Engineer: The target is a DUF7674 domain-containing protein from Cytophagales, with this sequence: MKNEISRNELLNILANRIPEARREFMRMPDQLSVAAILNKLFDITASLISQHKFRVVKRCLLVAEDLLKEGDHDIRTSLKTVYMYRLATLLYKRDAQSEFVHFLLPIGLRTEFHRNTYPDE

The starting minibinder is: SLEEVNARIRRLVDRLMDFAESRKPPSPEEQKEIKELLEEARELLKEERRLMEEERRRGGGGRRPRQ

The predicted pose of the binder on its target:
């Protein structure tokens, strides 16, 4: 059966897909908005990039890709407007770390990154 | 196709991460391979961006004529 991922499932999915961050997601209050949760995902992603933990960064990007494809409207919208917006801003710096993260982007996230970097009217 | 180029980039990056997981410093031959993999990934990223830009131009060119 095809079901969209909902806000209620979001924290558990993140904790299971990114074991290295399980404790951080399980500490979050149950009533946080999708935007708040995805801001936390970005903060974790950015921290892992700065630590050069790129295998874990890859896991963060892969779950974000799945959320873009299978999340409900609120999740898909927040992924684009919160997570991808901040990620594109981070990657705009064009340093070596940013280049490596560029290589790691799945196709859906890469499409959103391109849209944010080269916007049309 | 965009999917084929993206998949190839990701496989090159997986190979690069295999080197990063090794407990030994890379040999001079391995250092050369790492550099070549990075250069190939950069070229594929340029190709991917070109393909994305081509799709954008084709999708963005239409305008309805007016009287």
């Amino acid at each position: 059966m095809k079901n969209e991922i909902s806000r209620n499932e979001l924290l558990n999915i993140l904790a299971n897909r990114i074991p290295e961050a399980r404790r951080e997601f399980m500490r979050m209050p149950d009533q946080l908005s999708v935007a708040a949760i995805l801001n936390k995902l970005f903060d974790i992603t950015a921290s892992l990039i700065s630590q050069h933990k790129f295998r874990v960064v890859k896991r963060c990007l892969l779950v974000a890709e799945d959320l873009l494809k299978e999340g409900d409207h609120d999740i898909r919208t927040s992924l684009k407007t919160v997570y991808m917006y901040r990620l594109a801003t981070l990657l705009y710096k064009r340093d070596a770390q940013s280049e490596f993260v560029h290589f790691l982007l799945p196709i859906g996230l890469r499409t959103e990154f391109h849209r944010n970097t080269y916007p049309d009217e | 196709s965009l999917e084929e180029v993206n998949a190839r980039i990701r496989r090159l990056v997986d190979r690069l991460m295999d080197f990063a997981e090794s407990r030994k410093p890379p040999s001079p031959e391995e250092q050369k391979e790492i550099k070549e993999l990075l250069e190939e990934a950069r070229e594929l990223l340029k190709e991917e961006r070109r393909l994305m830009e081509e799709e954008r131009r084709r999708g963005g060119g239409g305008r309805r004529p007016r009287q």

Analyst: Every structure and outcome here is a computer prediction, with no laboratory measurement behind it.

Engineer: What happens with valine in place of Ile9, in the binder's first helix, and phenylalanine in place of Arg49, in its second?

Analyst: The starting design has no reliable placement on the target, so neither residue has known partners. The pair is predicted to be deleterious. The mutant also lacks a dependable pose, leaving no contacts to explain why.

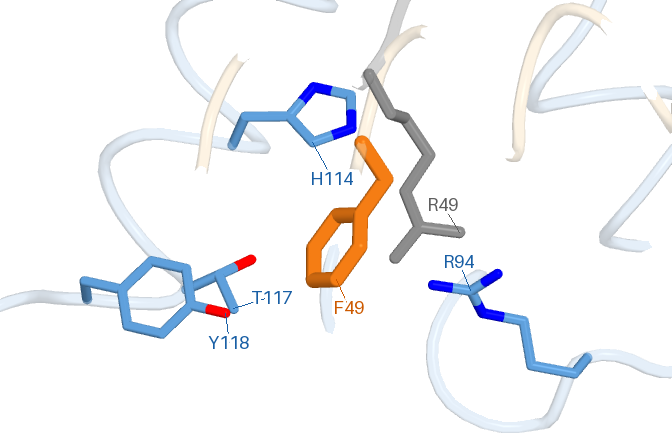
Phenylalanine in place of Arg49 near the target's His114 and Tyr118, with the old side chain gray, the new one orange and target residues blue. Here and below, any dashes link polar atoms that lie close in one sampled model; a bond that most other predictions lack is treated as absent in the text.

Engineer: And histidine in place of Asn6, in the first helix?

Analyst: Asn6 has no assignable contacts either. The mutation is predicted to be neutral, and the placement stays uncertain. The starting design remains the parent.

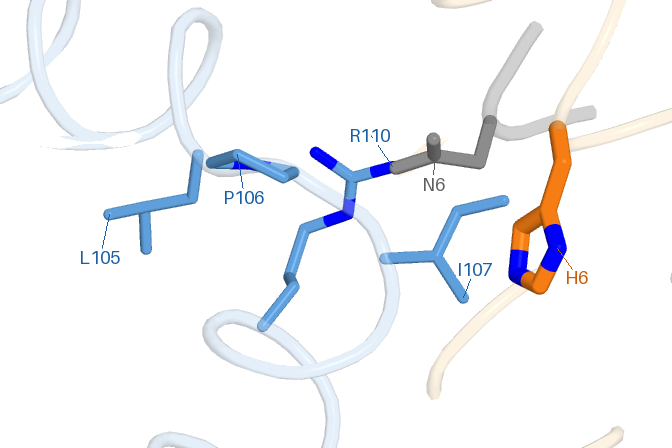
Histidine in place of Asn6, with the target's Pro106, Ile107 and Arg110.

Engineer: What about glutamine in place of Glu21, in the first helix, with methionine in place of Arg49?

Analyst: The modelled interface deteriorates. Two charges disappear together, and with no trustworthy pose before or after, this mutant alone cannot tell us which matters.

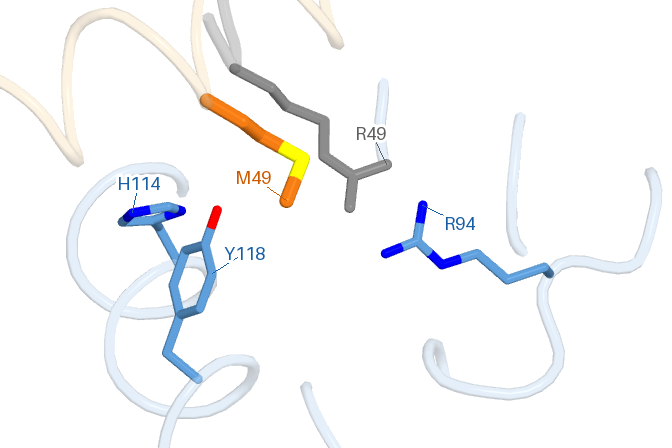
Methionine in place of Arg49, with the target's Arg94, His114 and Tyr118.

Engineer: Suppose we put glutamine in place of Asp18 in the first helix, plus phenylalanine in place of Arg42 and serine in place of Glu53 in the second.

Analyst: Together they are predicted to be deleterious. The binder still finds no settled position, so the cause is unclear.

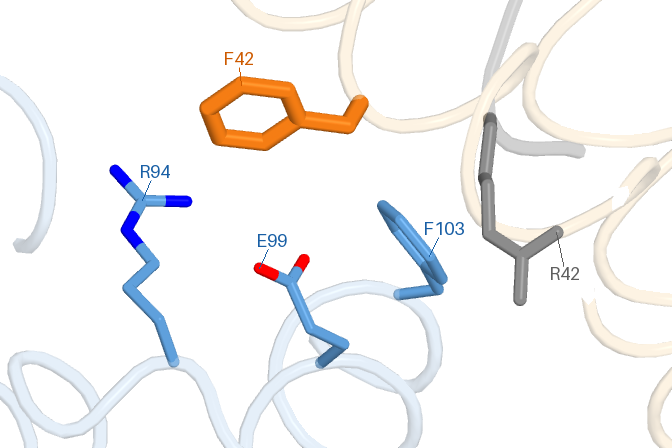
Phenylalanine in place of Arg42, with the target's Glu99 and Phe103.

Engineer: How does proline in place of Arg49 fare?

Analyst: The modelled interaction gets weaker, and the pose stays unresolved. Proline lacks the backbone hydrogen that a helix uses for bonding, so it may distort the second helix.

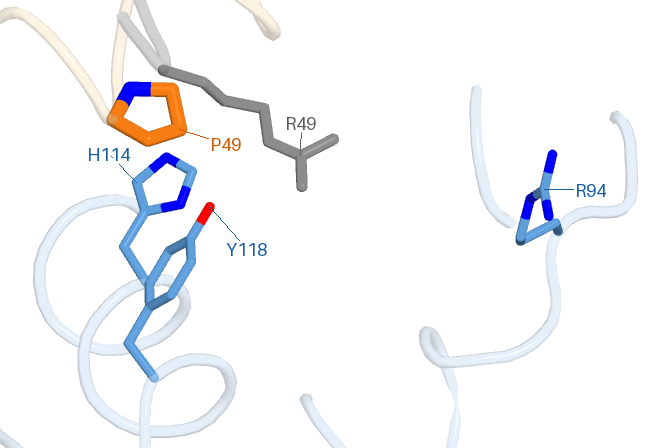
Proline in place of Arg49, with the target's Arg94, His114 and Tyr118.

Engineer: And aspartate in place of neighboring Glu48, with histidine in place of Arg49?

Analyst: That combination is predicted to be deleterious. Both side chains get shorter, but there is still no credible arrangement from which to read a reason.

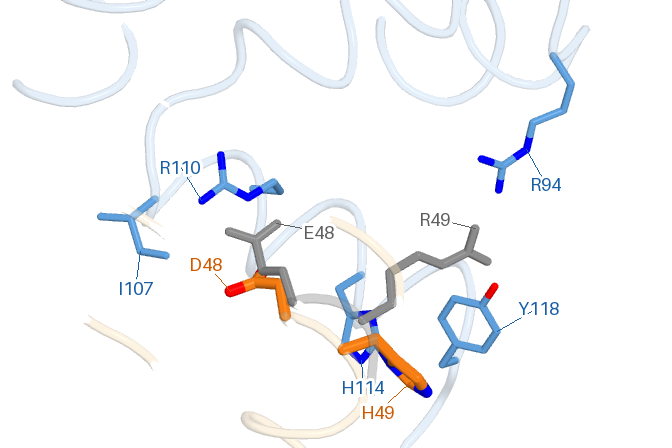
Aspartate in place of Glu48 and histidine in place of Arg49, with the target's Ile107, Arg110 and His114.

Engineer: What does methionine in place of Arg49 do alone?

Analyst: The modelled interface improves, and this mutant becomes the parent. A defined pose appears, with Met49 resting against the target's His114. A flexible, uncharged side chain probably suits a patch flanked by target arginines. Since the same methionine fares worse alongside Gln21, that earlier loss points to replacing Glu21.

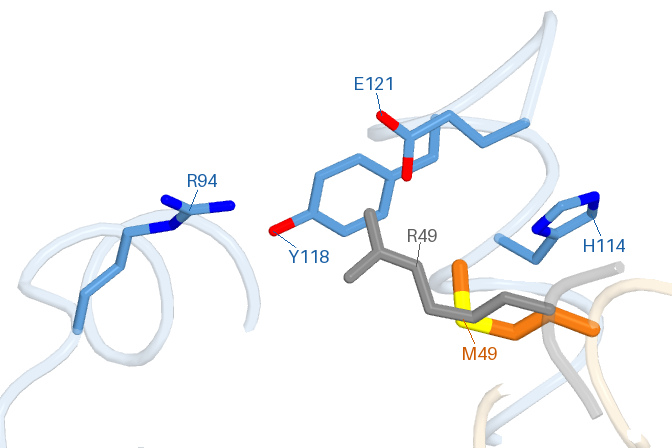
Methionine in place of Arg49, with the target's His114, Tyr118 and Glu121.

Engineer: On that parent, what about valine in place of Met17, phenylalanine in place of Arg64 and asparagine in place of Gln67?

Analyst: Met17, in the first helix, nestles among the target's Phe54, Arg55, Phe100 and Leu104. The other two sit in the binder's tail without lasting contacts. The modelled interaction gets weaker, and the pose becomes uncertain again. Valine may be too short to fill that hydrophobic site, though the tail mutations could contribute.

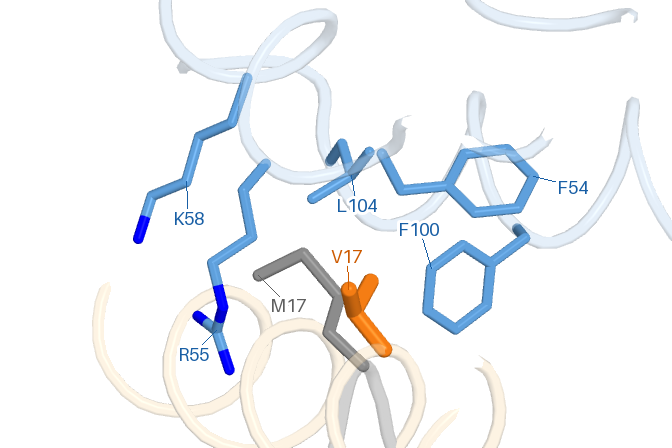
Valine in place of Met17, overlaid on the parent's pose, with the target's Phe54, Arg55, Phe100 and Leu104.

Engineer: And arginine in place of Met17, with histidine in place of Asp18?

Analyst: Beside Met17's hydrophobic site, Asp18 forms a salt bridge with the target's Arg55. This pair is predicted to be strongly deleterious, and no reliable pose survives. Putting positive charge into a greasy site near Arg55 and removing that arginine's acidic partner are both plausible causes.

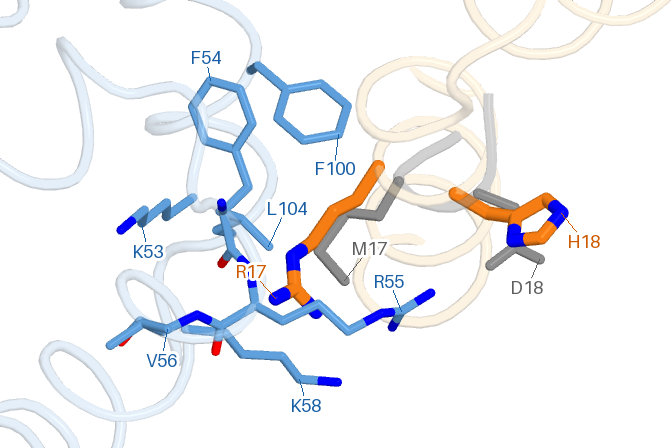
Arginine in place of Met17 and histidine in place of Asp18, overlaid on the parent's pose, with the target's Phe54, Arg55 and Phe100.

Engineer: What about glutamate in place of Arg10 and valine in place of Leu45?

Analyst: Arg10, in the first helix, has no consistent partner. Leu45, in the second, lies against the target's His102, Phe103 and Arg110. The modelled interface improves greatly, and both mutations carry forward.

Glu10 forms a salt bridge with the target's Lys58, while Val45 keeps Phe103 and Arg110 but leaves His102. The binder's Asp14 loses its bridge to Lys58, and its Glu48 and Met52 stop packing against Arg110. Charge reversal near a lysine may help, as may a smaller side chain that lets the helix settle, but their shares cannot be separated.

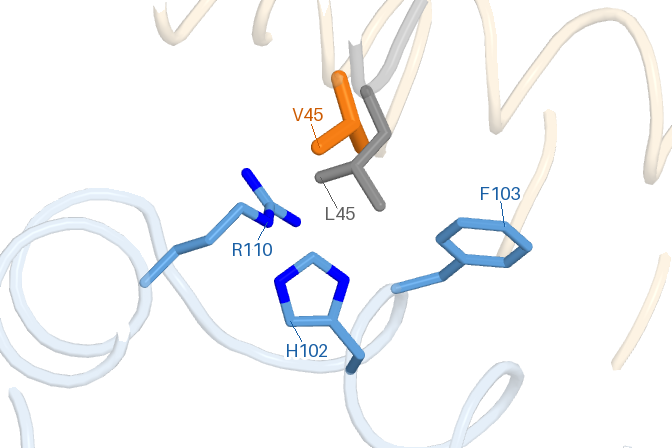
Valine in place of Leu45, with the target's His102, Phe103 and Arg110.

Engineer: How about glutamine in place of Glu48?

Analyst: In the new parent, Glu48 touches the target's Ile107 and forms a salt bridge with its Arg110. The modelled interaction gets much weaker. Gln48 contacts both residues and hydrogen-bonds to Arg110, but the salt bridge is gone. The binder's Arg56 also approaches the target's Arg115, a like charge. As glutamine nearly matches glutamate in shape, the missing negative charge is the likely cause.

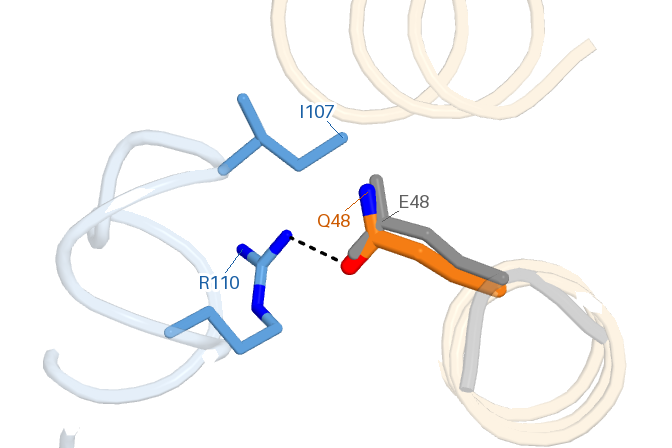
Glutamine in place of Glu48, with the target's Ile107 and Arg110.

Engineer: And methionine in place of Ile9?

Analyst: Ile9 only grazes the target's Phe103 and Arg110. The mutation is predicted to be highly deleterious. Met9 brushes the same residues, so the contacts don't explain the loss. Isoleucine might help hold the binder's own helices together.

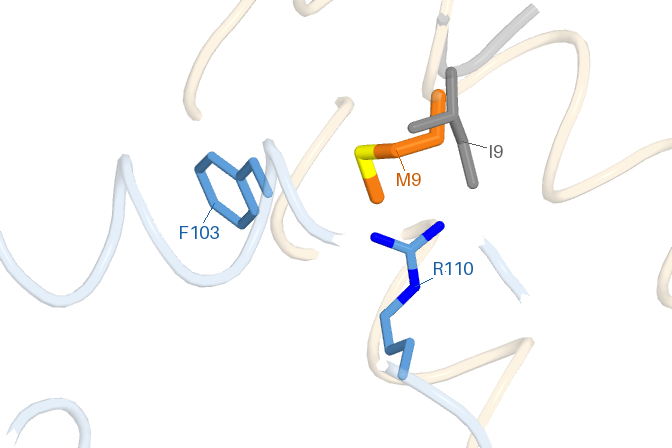
Methionine in place of Ile9, with the target's Phe103 and Arg110.

Engineer: What happens with phenylalanine in place of Ala41 and lysine in place of Met49?

Analyst: From the second helix, Ala41 meets the target's Phe103 and Met49 meets its His114. The modelled interface deteriorates sharply, leaving no dependable pose. A rigid ring may crowd Phe103, and lysine restores a positive charge where removing one is predicted to help. Either could be responsible.

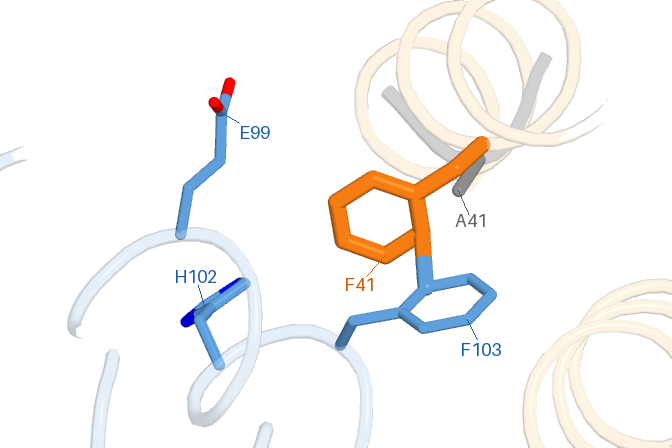
Phenylalanine in place of Ala41, with the target's Glu99, His102 and Phe103.

Engineer: And isoleucine in place of Leu16, with aspartate in place of Glu48?

Analyst: Leu16, in the first helix, leans on the target's Phe100, while Glu48 engages its Ile107 and Arg110. The modelled interaction becomes far weaker, and the placement is no longer clear. Aspartate keeps the charge but may fall short of Arg110, and isoleucine's different branching may fit Phe100 poorly.

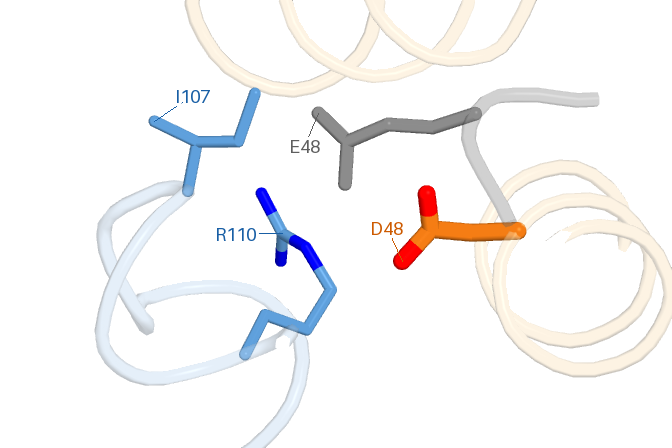
Aspartate in place of Glu48, with the target's Ile107 and Arg110.

Engineer: What about leucine in place of Glu21, tyrosine in place of Glu48 and methionine in place of Arg66?

Analyst: Glu21 lies along the target's Arg55 and pairs with its charge, Glu48 bridges to Arg110, and the binder's Arg66 has no regular partner in the tail. The set is predicted to be severely deleterious, and the pose becomes unreliable. Losing an acidic anchor from each helix is the probable reason.

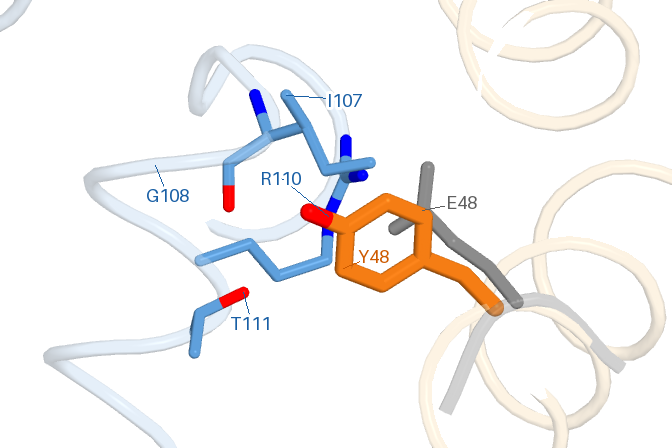
Tyrosine in place of Glu48, overlaid on the parent's pose, with the target's Ile107, Arg110 and Thr111.

Engineer: And phenylalanine in place of Arg64 by itself?

Analyst: Arg64 just skims the target's Asp120 and Glu121. The modelled interface is about as good as before, so the parent stays. Phe64 finds no lasting contact, suggesting this tail position matters little. The binder's Arg56 again nears the target's Arg115, so that approach alone probably doesn't explain the loss with Gln48.

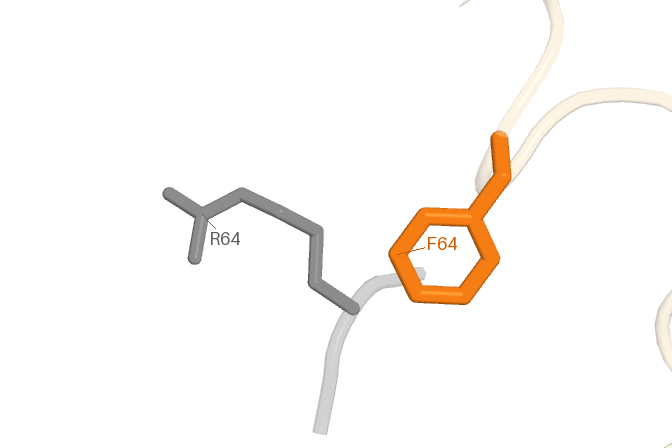
Phenylalanine in place of Arg64, with the parent overlaid on the mutant's pose and no target residue near enough to draw.

Engineer: Suppose phenylalanine in place of Arg64 comes with phenylalanine in place of Leu38 and leucine in place of Ala41.

Analyst: Leu38 and Ala41, a turn apart in the second helix, both touch the target's Phe103, and Arg64 makes only its glancing contacts. The trio is predicted to be beneficial and becomes the parent. Phe38 spreads across the target's Glu99, Phe100 and Phe103, Leu41 stays on Phe103, and Phe64 brushes Arg115. Because Phe64 alone is neutral, the gain likely comes from fuller coverage of the aromatic patch by one or both helix mutations.

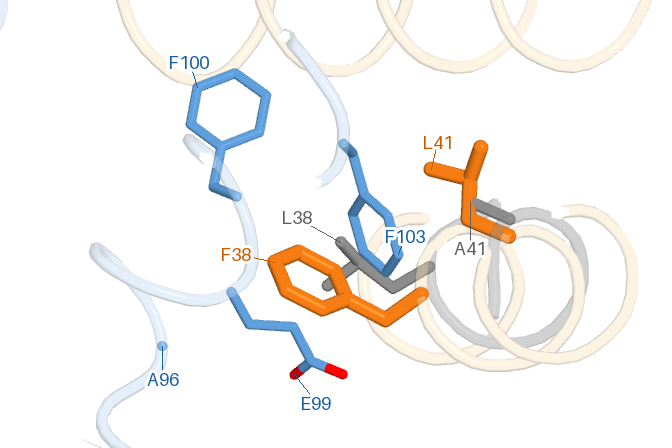
Phenylalanine in place of Leu38 and leucine in place of Ala41, with the target's Glu99, Phe100 and Phe103.

Engineer: How about glycine in place of Glu21, methionine in place of Leu41 and leucine in place of Glu53?

Analyst: Glu21 holds the target's Arg55 through packing, a salt bridge and a hydrogen bond to its backbone. Leu41 sits on the target's Phe103, and Glu53 lies near its similarly charged Glu121. The modelled interface deteriorates badly. Gly21 has no stable contact, Met41 keeps Phe103, and Leu53 hardly reaches Glu121. Losing the hold on Arg55, with a helix-loosening glycine, is the likeliest cause, though it isn't isolated.

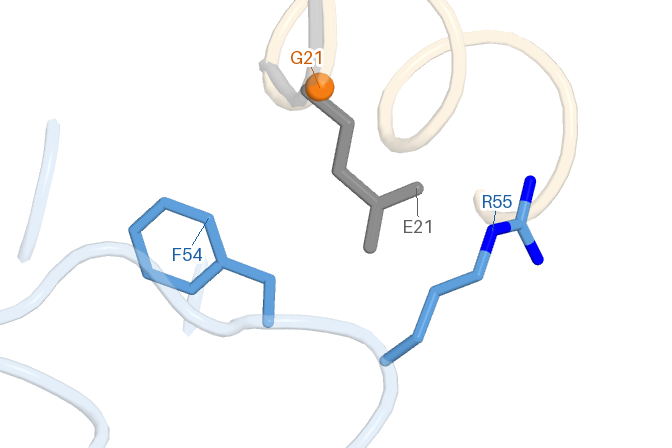
Glycine in place of Glu21, with the target's Phe54 and Arg55.

Engineer: Which design is best overall?

Analyst: The one carrying Glu10, Phe38, Leu41, Val45, Met49 and Phe64. Its modelled interface is well defined and far better than the starting design's. Its sequence is: SLEEVNARIERLVDRLMDFAESRKPPSPEEQKEIKELFEELRELVKEEMRLMEEERRRGGGGRFPRQ

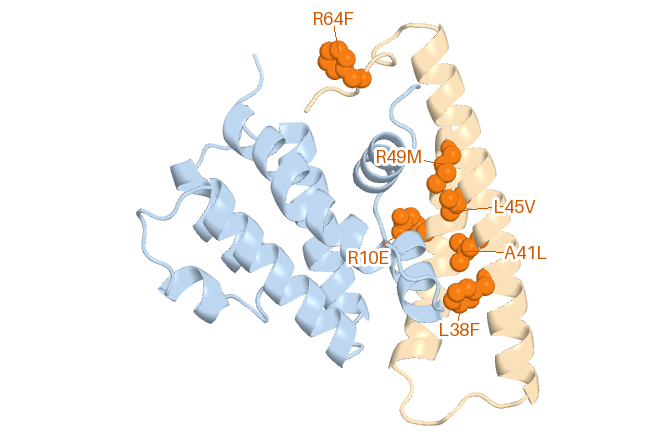
The final complex, with the target pale blue, the binder pale orange and side chains that differ from the start as orange spheres.

Engineer: So what does this target want from a binder?

Analyst: The predictions favor a hydrophobic center bordered by acidic side chains. The binder's Val13, Leu16, Met17 and Ala20 cover the patch formed by the target's Phe54, Phe100, Phe103 and Leu104. From the second helix, aromatic Phe38 and aliphatic Leu41 and Val45 surround Phe103, while flexible, uncharged Met49 lies on the target's Arg110 and His114.

At the edges, the binder's Glu10 pairs with the target's Lys58, its Asp14, Asp18 and Glu21 with Arg55, and its Glu48 with Arg110. Its Arg42 supplies the opposite charge for the target's Glu99.

The predictions argue most directly against neutralizing Glu48, replacing Glu21, and putting methionine at binder position 9 or arginine or proline at 49. On less certain evidence from combined mutations, they also disfavor a short or charged side chain at 17, aspartate at 48 and an aromatic ring at 41.